# Mutating a minibinder against a YdeI/OmpD-associated family protein

The target is a YdeI/OmpD-associated family protein from Macrococcus bohemicus.

Target sequence: MKIHFYIKEAIRIEKSGVKSPKKEHGPLEIPLELEEAFKENERLREAFYKLTPGRQRAYAIEISKAKRSETKRNRIEKYTEKIYQGKGLLER

Starting binder: SLDEEEKLLEKIKDKLIDAYTIVDNAVAAGKASKKTNKKMEDLNYYLFDRITDVEDALKEVRRAKRAAARAAQ

Modelled complex:
């Protein structure tokens, strides 16, 4: 029995009838704290924008989930080395 | 039970991360046709969002477990 069939069927069942009206993932929304970090750390900005669009989006979402600016800044510092390495958020 | 729900959600999350990793690496490698790569990019976004949904559900279960533990004191 093939694992791919189970994965596809589970996804189809959970998302049956769900449509996202959003076109092609509009411009990436960069949180203010990340923009501020880019101004103070050009290496981070360059490394971030070399990531695939999906990896950029994943970091932006993770940072934006925090309510407090201090928490957002801590997450940016936490992920800086990973971004330097060209890694995605969930990559080991 | 809440413990059983948590274990199931963790298992689902692990499988979603496995699938996400395959797609994410394929997008980063950039070896597919432009048409196929576009579809993989869309799938990459989709799978990441589903992982986020499961993480949110896990947070709710863990919050409920902590509340249950406090009520038992």
């Amino acid at each position: 029995m093939k694992i791919h069939f189970y994965i596809k069927e589970a996804i189809r069942i959970e998302k049956s009838g769900v449509k996202s009206p959003k076109k092609e993932h509009g411009p990436l929304e960069i949180p203010l704290e990340l923009e501020e970090a880019f101004k103070e750390n050009e290496r981070l900005r360059e490394a971030f924008y070399k990531l695939t669009p999906g990896r950029q989006r994943a970091y932006a979402i993770e940072i934006s989930k925090a309510k407090r600016s201090e928490t957002k800044r801590n997450r940016i510092e936490k992920y800086t080395e990973k971004i330097y390495q060209g890694k995605g958020l969930l990559e080991r | 039970s809440l413990d059983e729900e948590e274990k199931l959600l963790e298992k689902i999350k692990d499988k979603l991360i496995d699938a996400y990793t395959i797609v994410d690496n394929a997008v980063a490698a950039g070896k597919a046709s432009k048409k196929t790569n576009k579809k993989m990019e869309d799938l990459n976004y989709y799978l990441f969002d589903r992982i986020t949904d499961v993480e949110d559900a896990l947070k709710e279960v863990r919050r409920a477990k902590r509340a249950a533990a406090r009520a038992a004191q």

Every structure and binding effect here is computed by a prediction model, not measured.

## Trial 1: A28N+Y46D

Problem: What do A28N in the binder's helix 1 and Y46D in helix 2 do?

Solution: Predicted affinity is far lower than for the starting design, which remains the current lead. Binder A28 only grazes target T52 and R55, while N28 packs against both and hydrogen-bonds to R55. Binder position 46 has no stable contact either way. The pose shifts, and the added contacts do not explain the loss.

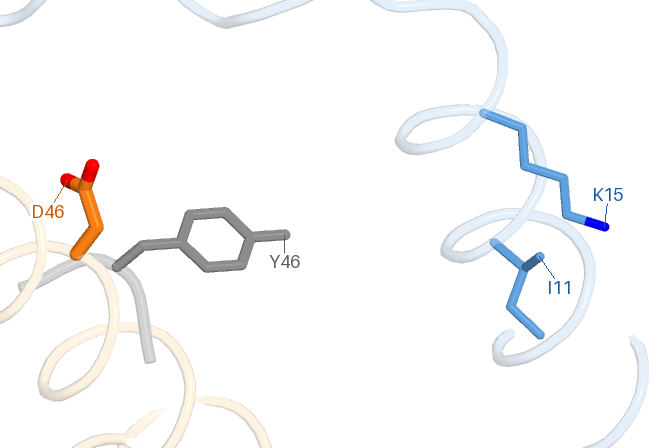
Binder Y46D, with the old side chain gray and the new one orange, and target I11 and K15 in blue. These views use one predicted model apiece and draw its polar contacts as dashes; the text counts only contacts that most of the models share.

## Trial 2: K38F+R50Q

Problem: How does removing two positive charges from helix 2 with K38F+R50Q play out?

Solution: The variant is inferior by the score. Binder K38 forms a salt bridge with target E24, whereas F38 rests against target H25, perhaps a poor substitute for the charge pair. Binder position 50 holds no steady contact before or after.

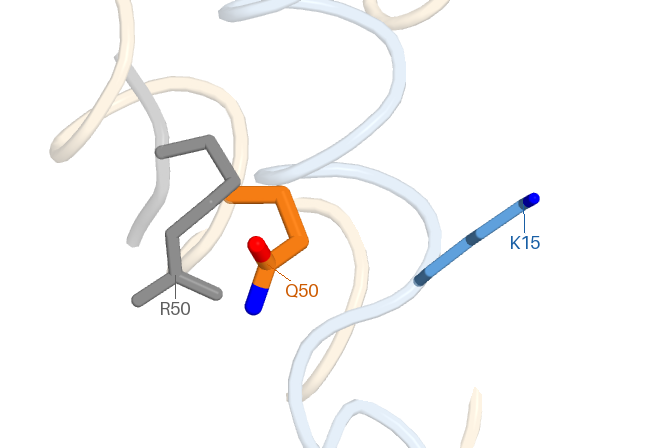
Binder R50Q with target K15.

## Trial 3: D49W+I51M

Problem: What follows from D49W+I51M in helix 2?

Solution: Predicted affinity is much lower, and the binder cannot be placed reliably. Binder D49 pairs with target R57, while binder I51 just brushes target L90. Bulky, neutral tryptophan cannot keep that salt bridge, a plausible cause of the drop.

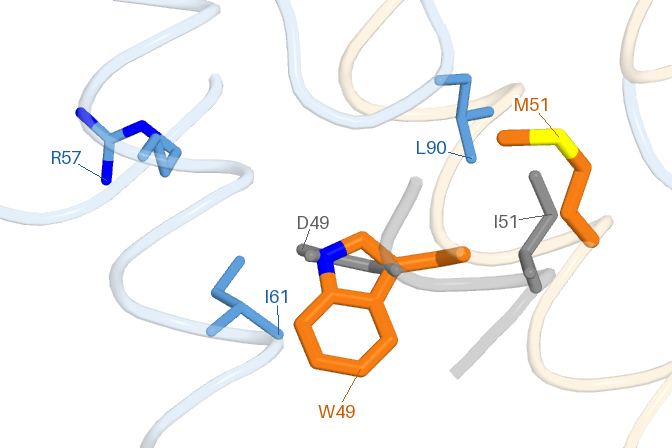
Binder D49W+I51M with target R57, I61 and L90.

## Trial 4: Y20D+D24A

Problem: How does the design respond to Y20D+D24A in helix 1?

Solution: It is far inferior by the score, with no dependable pose. In the current lead, Y20 packs against target L90 and D24 forms a salt bridge with target R55. Aspartate is a poor partner for leucine and alanine has no charge, so both interactions probably suffer.

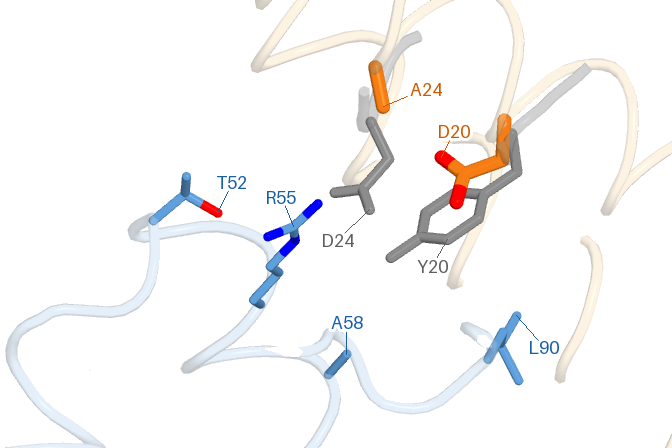
Binder Y20D+D24A laid onto the earlier pose, with target T52, R55, A58 and L90.

## Trial 5: Y45N+D56S

Problem: What happens with Y45N+D56S in helix 2?

Solution: Predicted affinity is higher, and this becomes the current lead. Binder Y45 lies against target H25, G54 and R57; the smaller N45 keeps only R57. Binder position 56 has no stable contact either way. As the pose shifts, binder D49 gains a hydrogen bond to target H25, and binder R50 a salt bridge with target E24. Removing the ring may make room for these polar pairs.

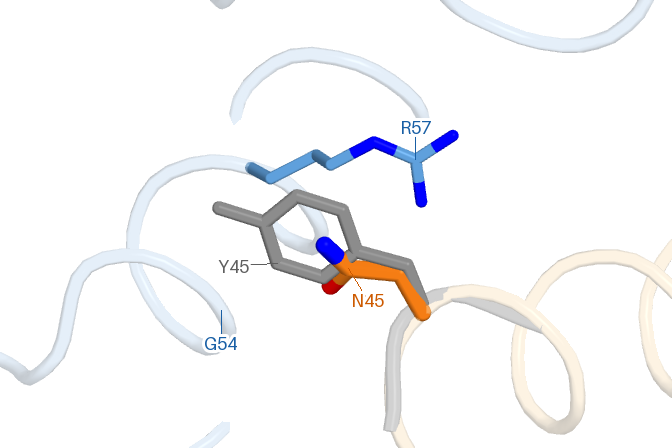
Binder Y45N with target G54 and R57, the old binder laid onto the new pose.

## Trial 6: N45D+I51K

Problem: What does adding two charges to helix 2 with N45D+I51K do?

Solution: The result is inferior to the current lead by the score. Binder D45 gains a salt bridge with target R57, and binder K51 presses on target L90, which I51 only skims. Placing a charge beside leucine may cost more than the bridge returns.

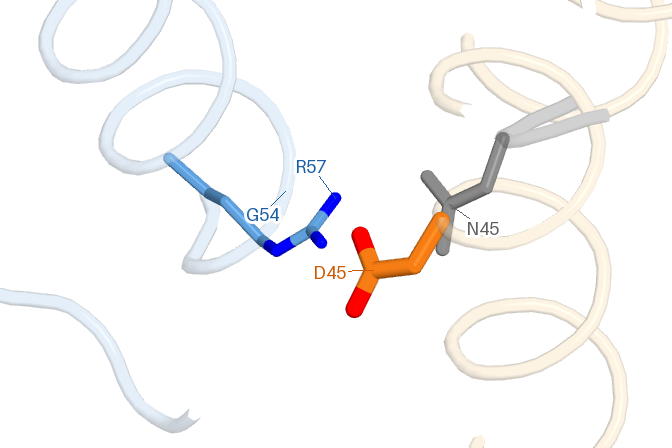
Binder N45D with target G54 and R57.

## Trial 7: R50H+D53V

Problem: How does R50H+D53V in helix 2 compare?

Solution: Predicted affinity is lower. Histidine, shorter and mostly neutral, loses binder R50's salt bridge with target E24, and binder D49 lets go of target H25. Binder position 53 has no steady contact in either design, so those losses are the likelier cause.

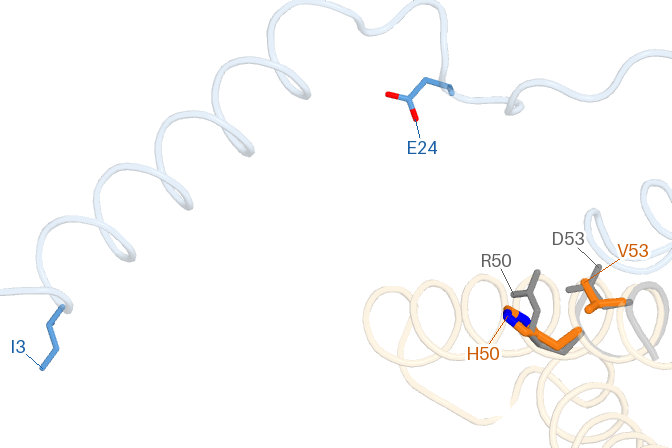
Binder R50H+D53V with target I3 and E24.

## Trial 8: N45D+R50D

Problem: What if N45D+R50D puts two more aspartates on helix 2?

Solution: By the score, this is far inferior. Binder D45 adds packing with target H25 to its R57 contact, but binder D50 loses the bridge to target E24. Reversing the charge probably turns an attraction into a mismatch.

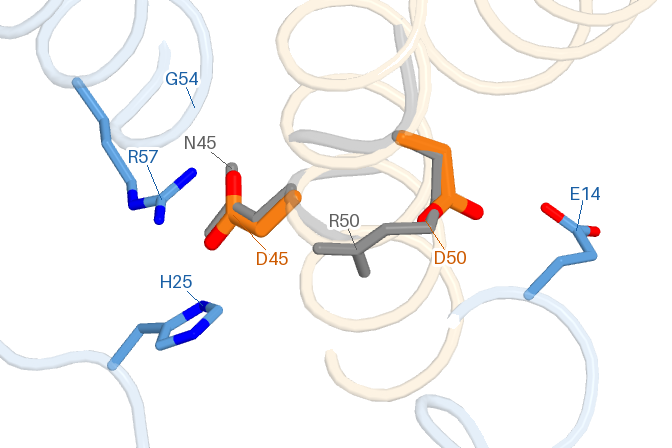
Binder N45D+R50D with target E14, H25, G54 and R57, the old binder laid onto the new pose.

## Trial 9: I17L+F48E

Problem: What comes of I17L in helix 1 with F48E in helix 2?

Solution: Predicted affinity is far lower, and the pose is uncertain. Binder I17 hardly reaches target L90, but binder F48 nestles among target A58, I61, L89 and L90. Burying a charged glutamate in that hydrophobic patch is likely to be costly.

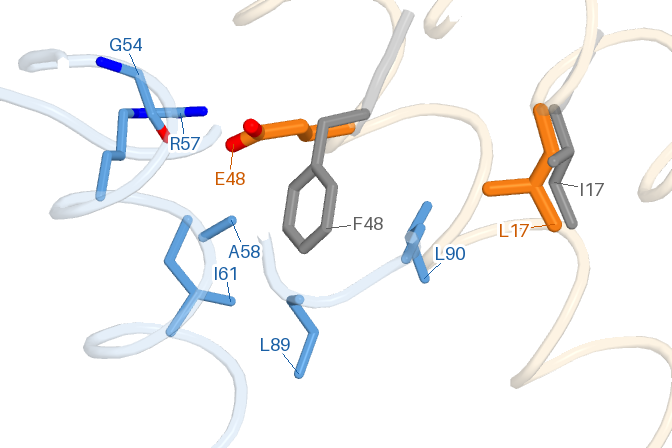
Binder I17L+F48E laid onto the earlier pose, with target A58, I61, L89 and L90.

## Trial 10: K39R+Y46W

Problem: How do the larger side chains of K39R+Y46W fare in helix 2?

Solution: The design is inferior by the score. Binder Y46 lightly touches target I7, W46 has no stable partner, and binder position 39 has none either way. The pose shifts, but the contacts offer little explanation.

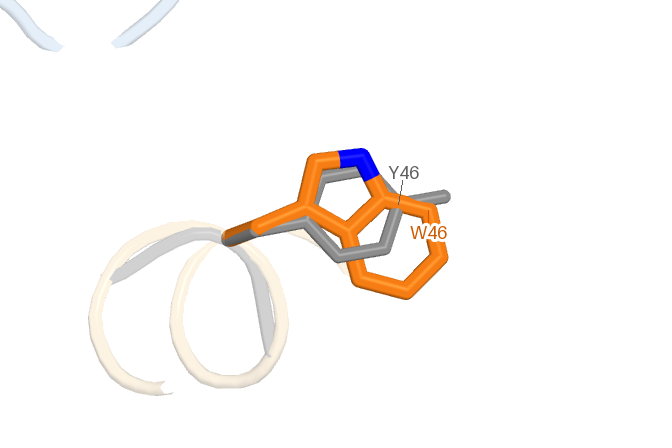
Binder Y46W, the old binder laid onto the new pose, with no target residue near enough to draw.

## Trial 11: D49E+T52I

Problem: What is the effect of D49E+T52I in helix 2?

Solution: Predicted affinity is much lower. Binder D49 bonds with target H25 and R57, whereas E49 merely grazes H25. Binder I52 skims target I61 and K65, adding little over T52. Binder Y46 gains packing with target Y6, but binder R50 loses target E24. Glutamate's extra length may upset the polar network despite preserving the charge.

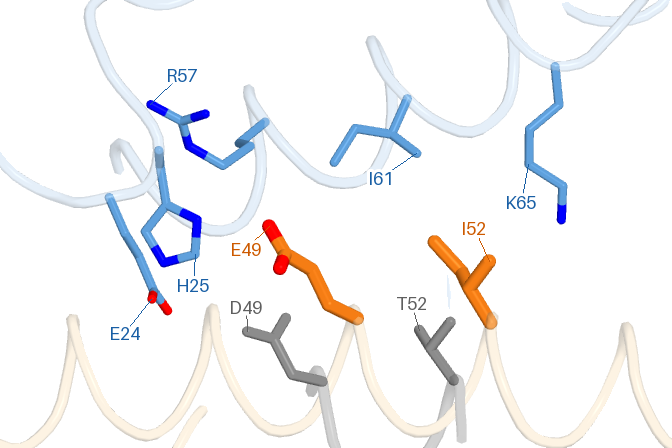
Binder D49E+T52I with target E24, H25, R57, I61 and K65.

## Trial 12: F48W+E55Q

Problem: Where does F48W+E55Q in helix 2 leave the design?

Solution: It comes out far inferior by the score. Binder W48 keeps target A58, L89 and L90 but loses I61, and binder Q55 trades a salt bridge with target K65 for a hydrogen bond. Binder I17 gains target L90 as binder R50 loses target E24. A poorer ring fit and lost charge pairs may both contribute.

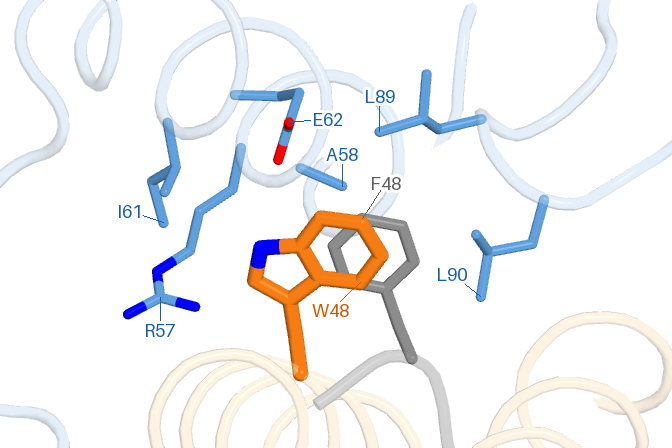
Binder F48W with target A58, I61, L89 and L90.

## Trial 13: D24S+D53E

Problem: What do D24S in helix 1 and D53E in helix 2 change?

Solution: Predicted affinity is far lower, and no reliable pose emerges. Binder D53 has no steady contact to lose, which points toward binder position 24: serine cannot replace aspartate's salt bridge with target R55.

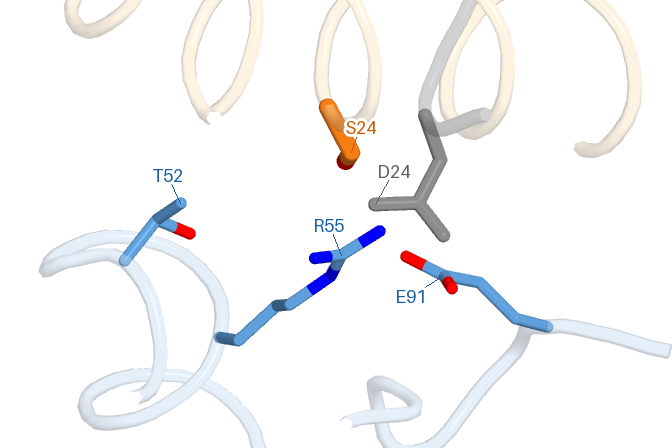
Binder D24S with target T52, R55 and E91.

## Trial 14: D24E+F48Y

Problem: How does D24E+F48Y, one mutation on each helix, perform?

Solution: It is far inferior by the score. Binder E24 still pairs with target R55, and binder Y48 keeps F48's hydrophobic partners, so the contacts do not explain it. The longer acid or a partly buried hydroxyl might strain the fit.

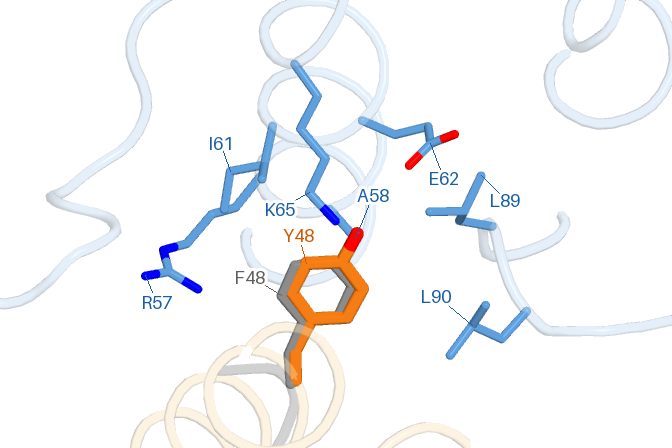
Binder F48Y with target A58, I61, L89 and L90, the old binder laid onto the new pose.

## Trial 15: A28R+R50K

Problem: What results from A28R in helix 1 and R50K in helix 2?

Solution: Predicted affinity is much lower, with the binder's placement unresolved. Binder A28 sits at the edge of target T52 and R55, where arginine could bring crowding and repulsion. Lysine may also fail to reproduce binder R50's bridge to target E24.

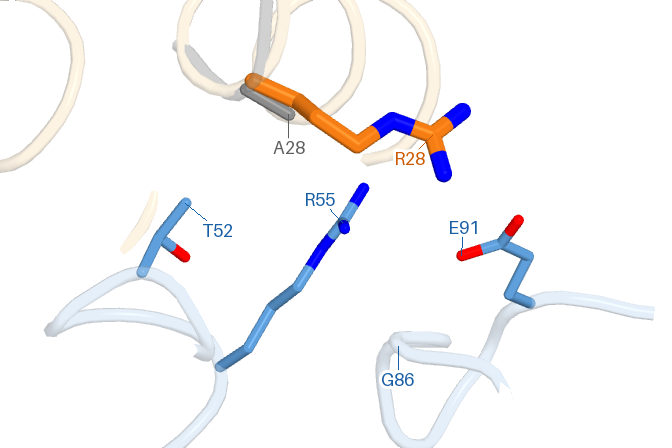
Binder A28R laid onto the earlier pose, with target T52, R55, G86 and E91.

## Trial 16: D18G+T52Q

Problem: How do D18G in helix 1 and T52Q in helix 2 fare?

Solution: The variant is superior by the score and becomes the current lead, retaining Y45N+D56S. Binder T52 scarcely reaches target K65, whereas the longer Q52 hydrogen-bonds to it. That bond plausibly helps, though D18G, with no steady contact before or after, could contribute indirectly.

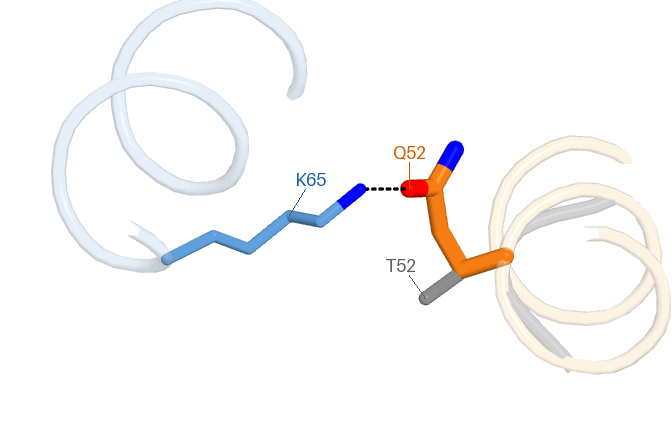
Binder T52Q with target K65, the old binder laid onto the new pose.

## Trial 17: Y20L+Y46R

Problem: What happens when Y20L+Y46R replaces a tyrosine on each helix?

Solution: Predicted affinity is lower than the current lead's. The binder adopts a different pose, and its R46 forms salt bridges with target E14 and E24, replacing Y46's faint touch on target K22. Binder L20, however, only brushes target L90. Losing the aromatic packing there may outweigh the new bridges.

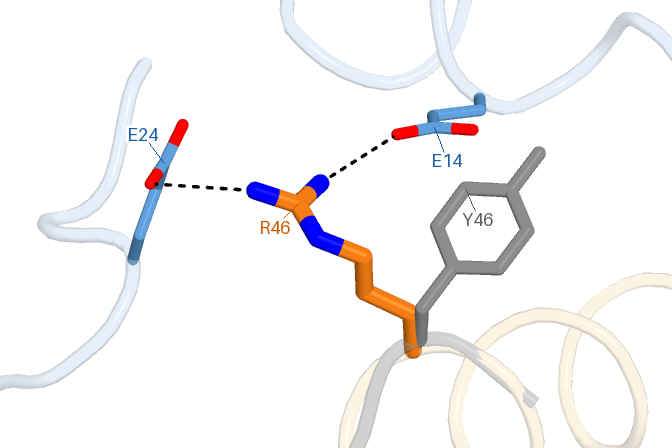
Binder Y46R with target E14 and E24, the old binder laid onto the new pose.

## Trial 18: N25D+N45Q

Problem: What about N25D in helix 1 with N45Q in helix 2?

Solution: This pair is inferior by the score. Binder position 25 still grazes target R55, and binder Q45 rests against target R57 as N45 does. The pose shifts, but the contacts give no clear reason.

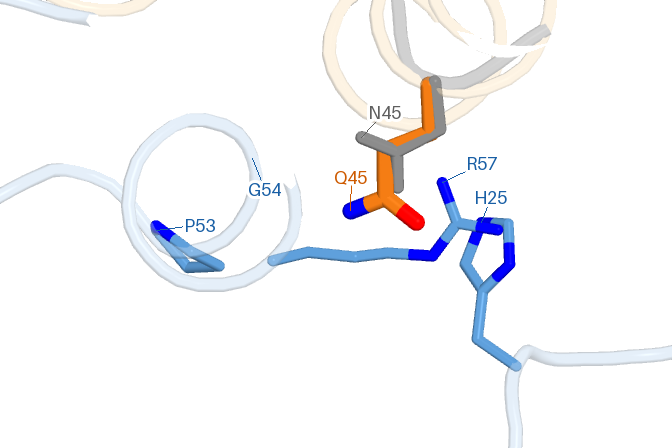
Binder N45Q with target H25, P53, G54 and R57, the old binder laid onto the new pose.

## Trial 19: Y20Q+F48P

Problem: What do Y20Q in helix 1 and F48P in helix 2 do?

Solution: Predicted affinity is far lower, without a trustworthy pose. Both binder rings that lie against target L90 are gone, probably leaving the hydrophobic patch poorly covered. Proline may also distort helix 2.

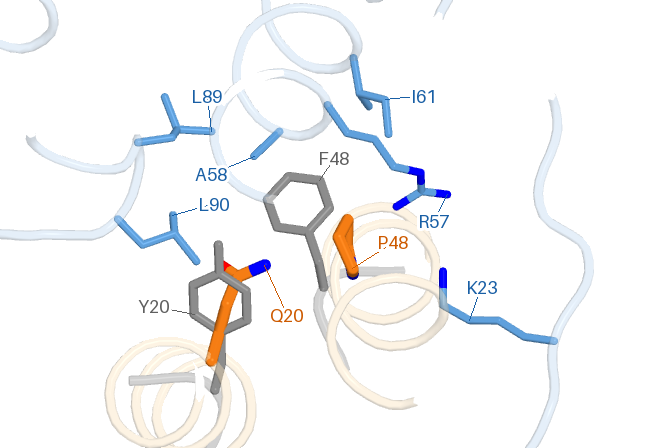
Binder Y20Q+F48P laid onto the earlier pose, with target A58, I61, L89 and L90.

## The final design: D18G+Y45N+T52Q+D56S

The best design comes from trial 16. Its predicted affinity is far higher than the starting binder's, and its interface is modelled with confidence.

Final sequence: SLDEEEKLLEKIKDKLIGAYTIVDNAVAAGKASKKTNKKMEDLNNYLFDRIQDVESALKEVRRAKRAAARAAQ

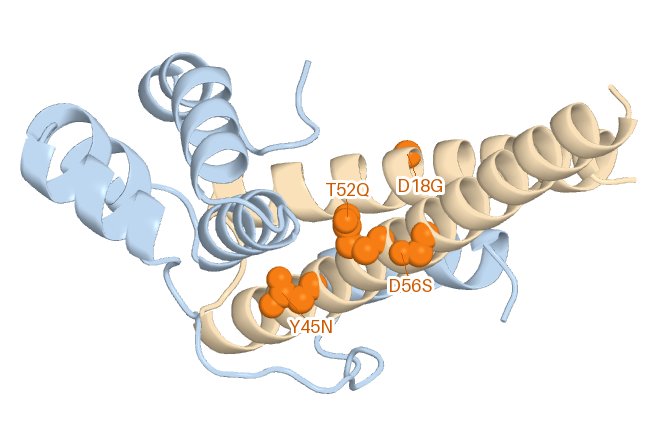
The final complex, target pale blue and binder pale orange, with side chains that differ from the start as orange spheres.

## What this target wants from a binder

The predictions favor phenylalanine at binder position 48, against target A58, I61, L89 and L90, with binder Y20 and I51 also covering L90. Further hydrophobic packing comes from binder L16, V27 and L43, on target Y6, T52 and P21 respectively.

Around that core, they favor acids facing the target's positive charges: binder D24 with target R55, binder D49 with target R57, and binder E55 with target K65. Neutral amides accompany both gains, a compact binder N45 by target R57 and a longer binder Q52 reaching target K65. Binder R50 also looks worth keeping, since every variant replacing it is inferior by the score, although its bridge to target E24 is not among the final design's main contacts.

Mutations come in pairs here, so individual effects remain inferences. Still, the predictions argue against replacing binder Y20, D24, F48 or D49, even with near relatives at the last three, and against enlarging binder A28. A new salt bridge or hydrogen bond is no guarantee of higher predicted affinity.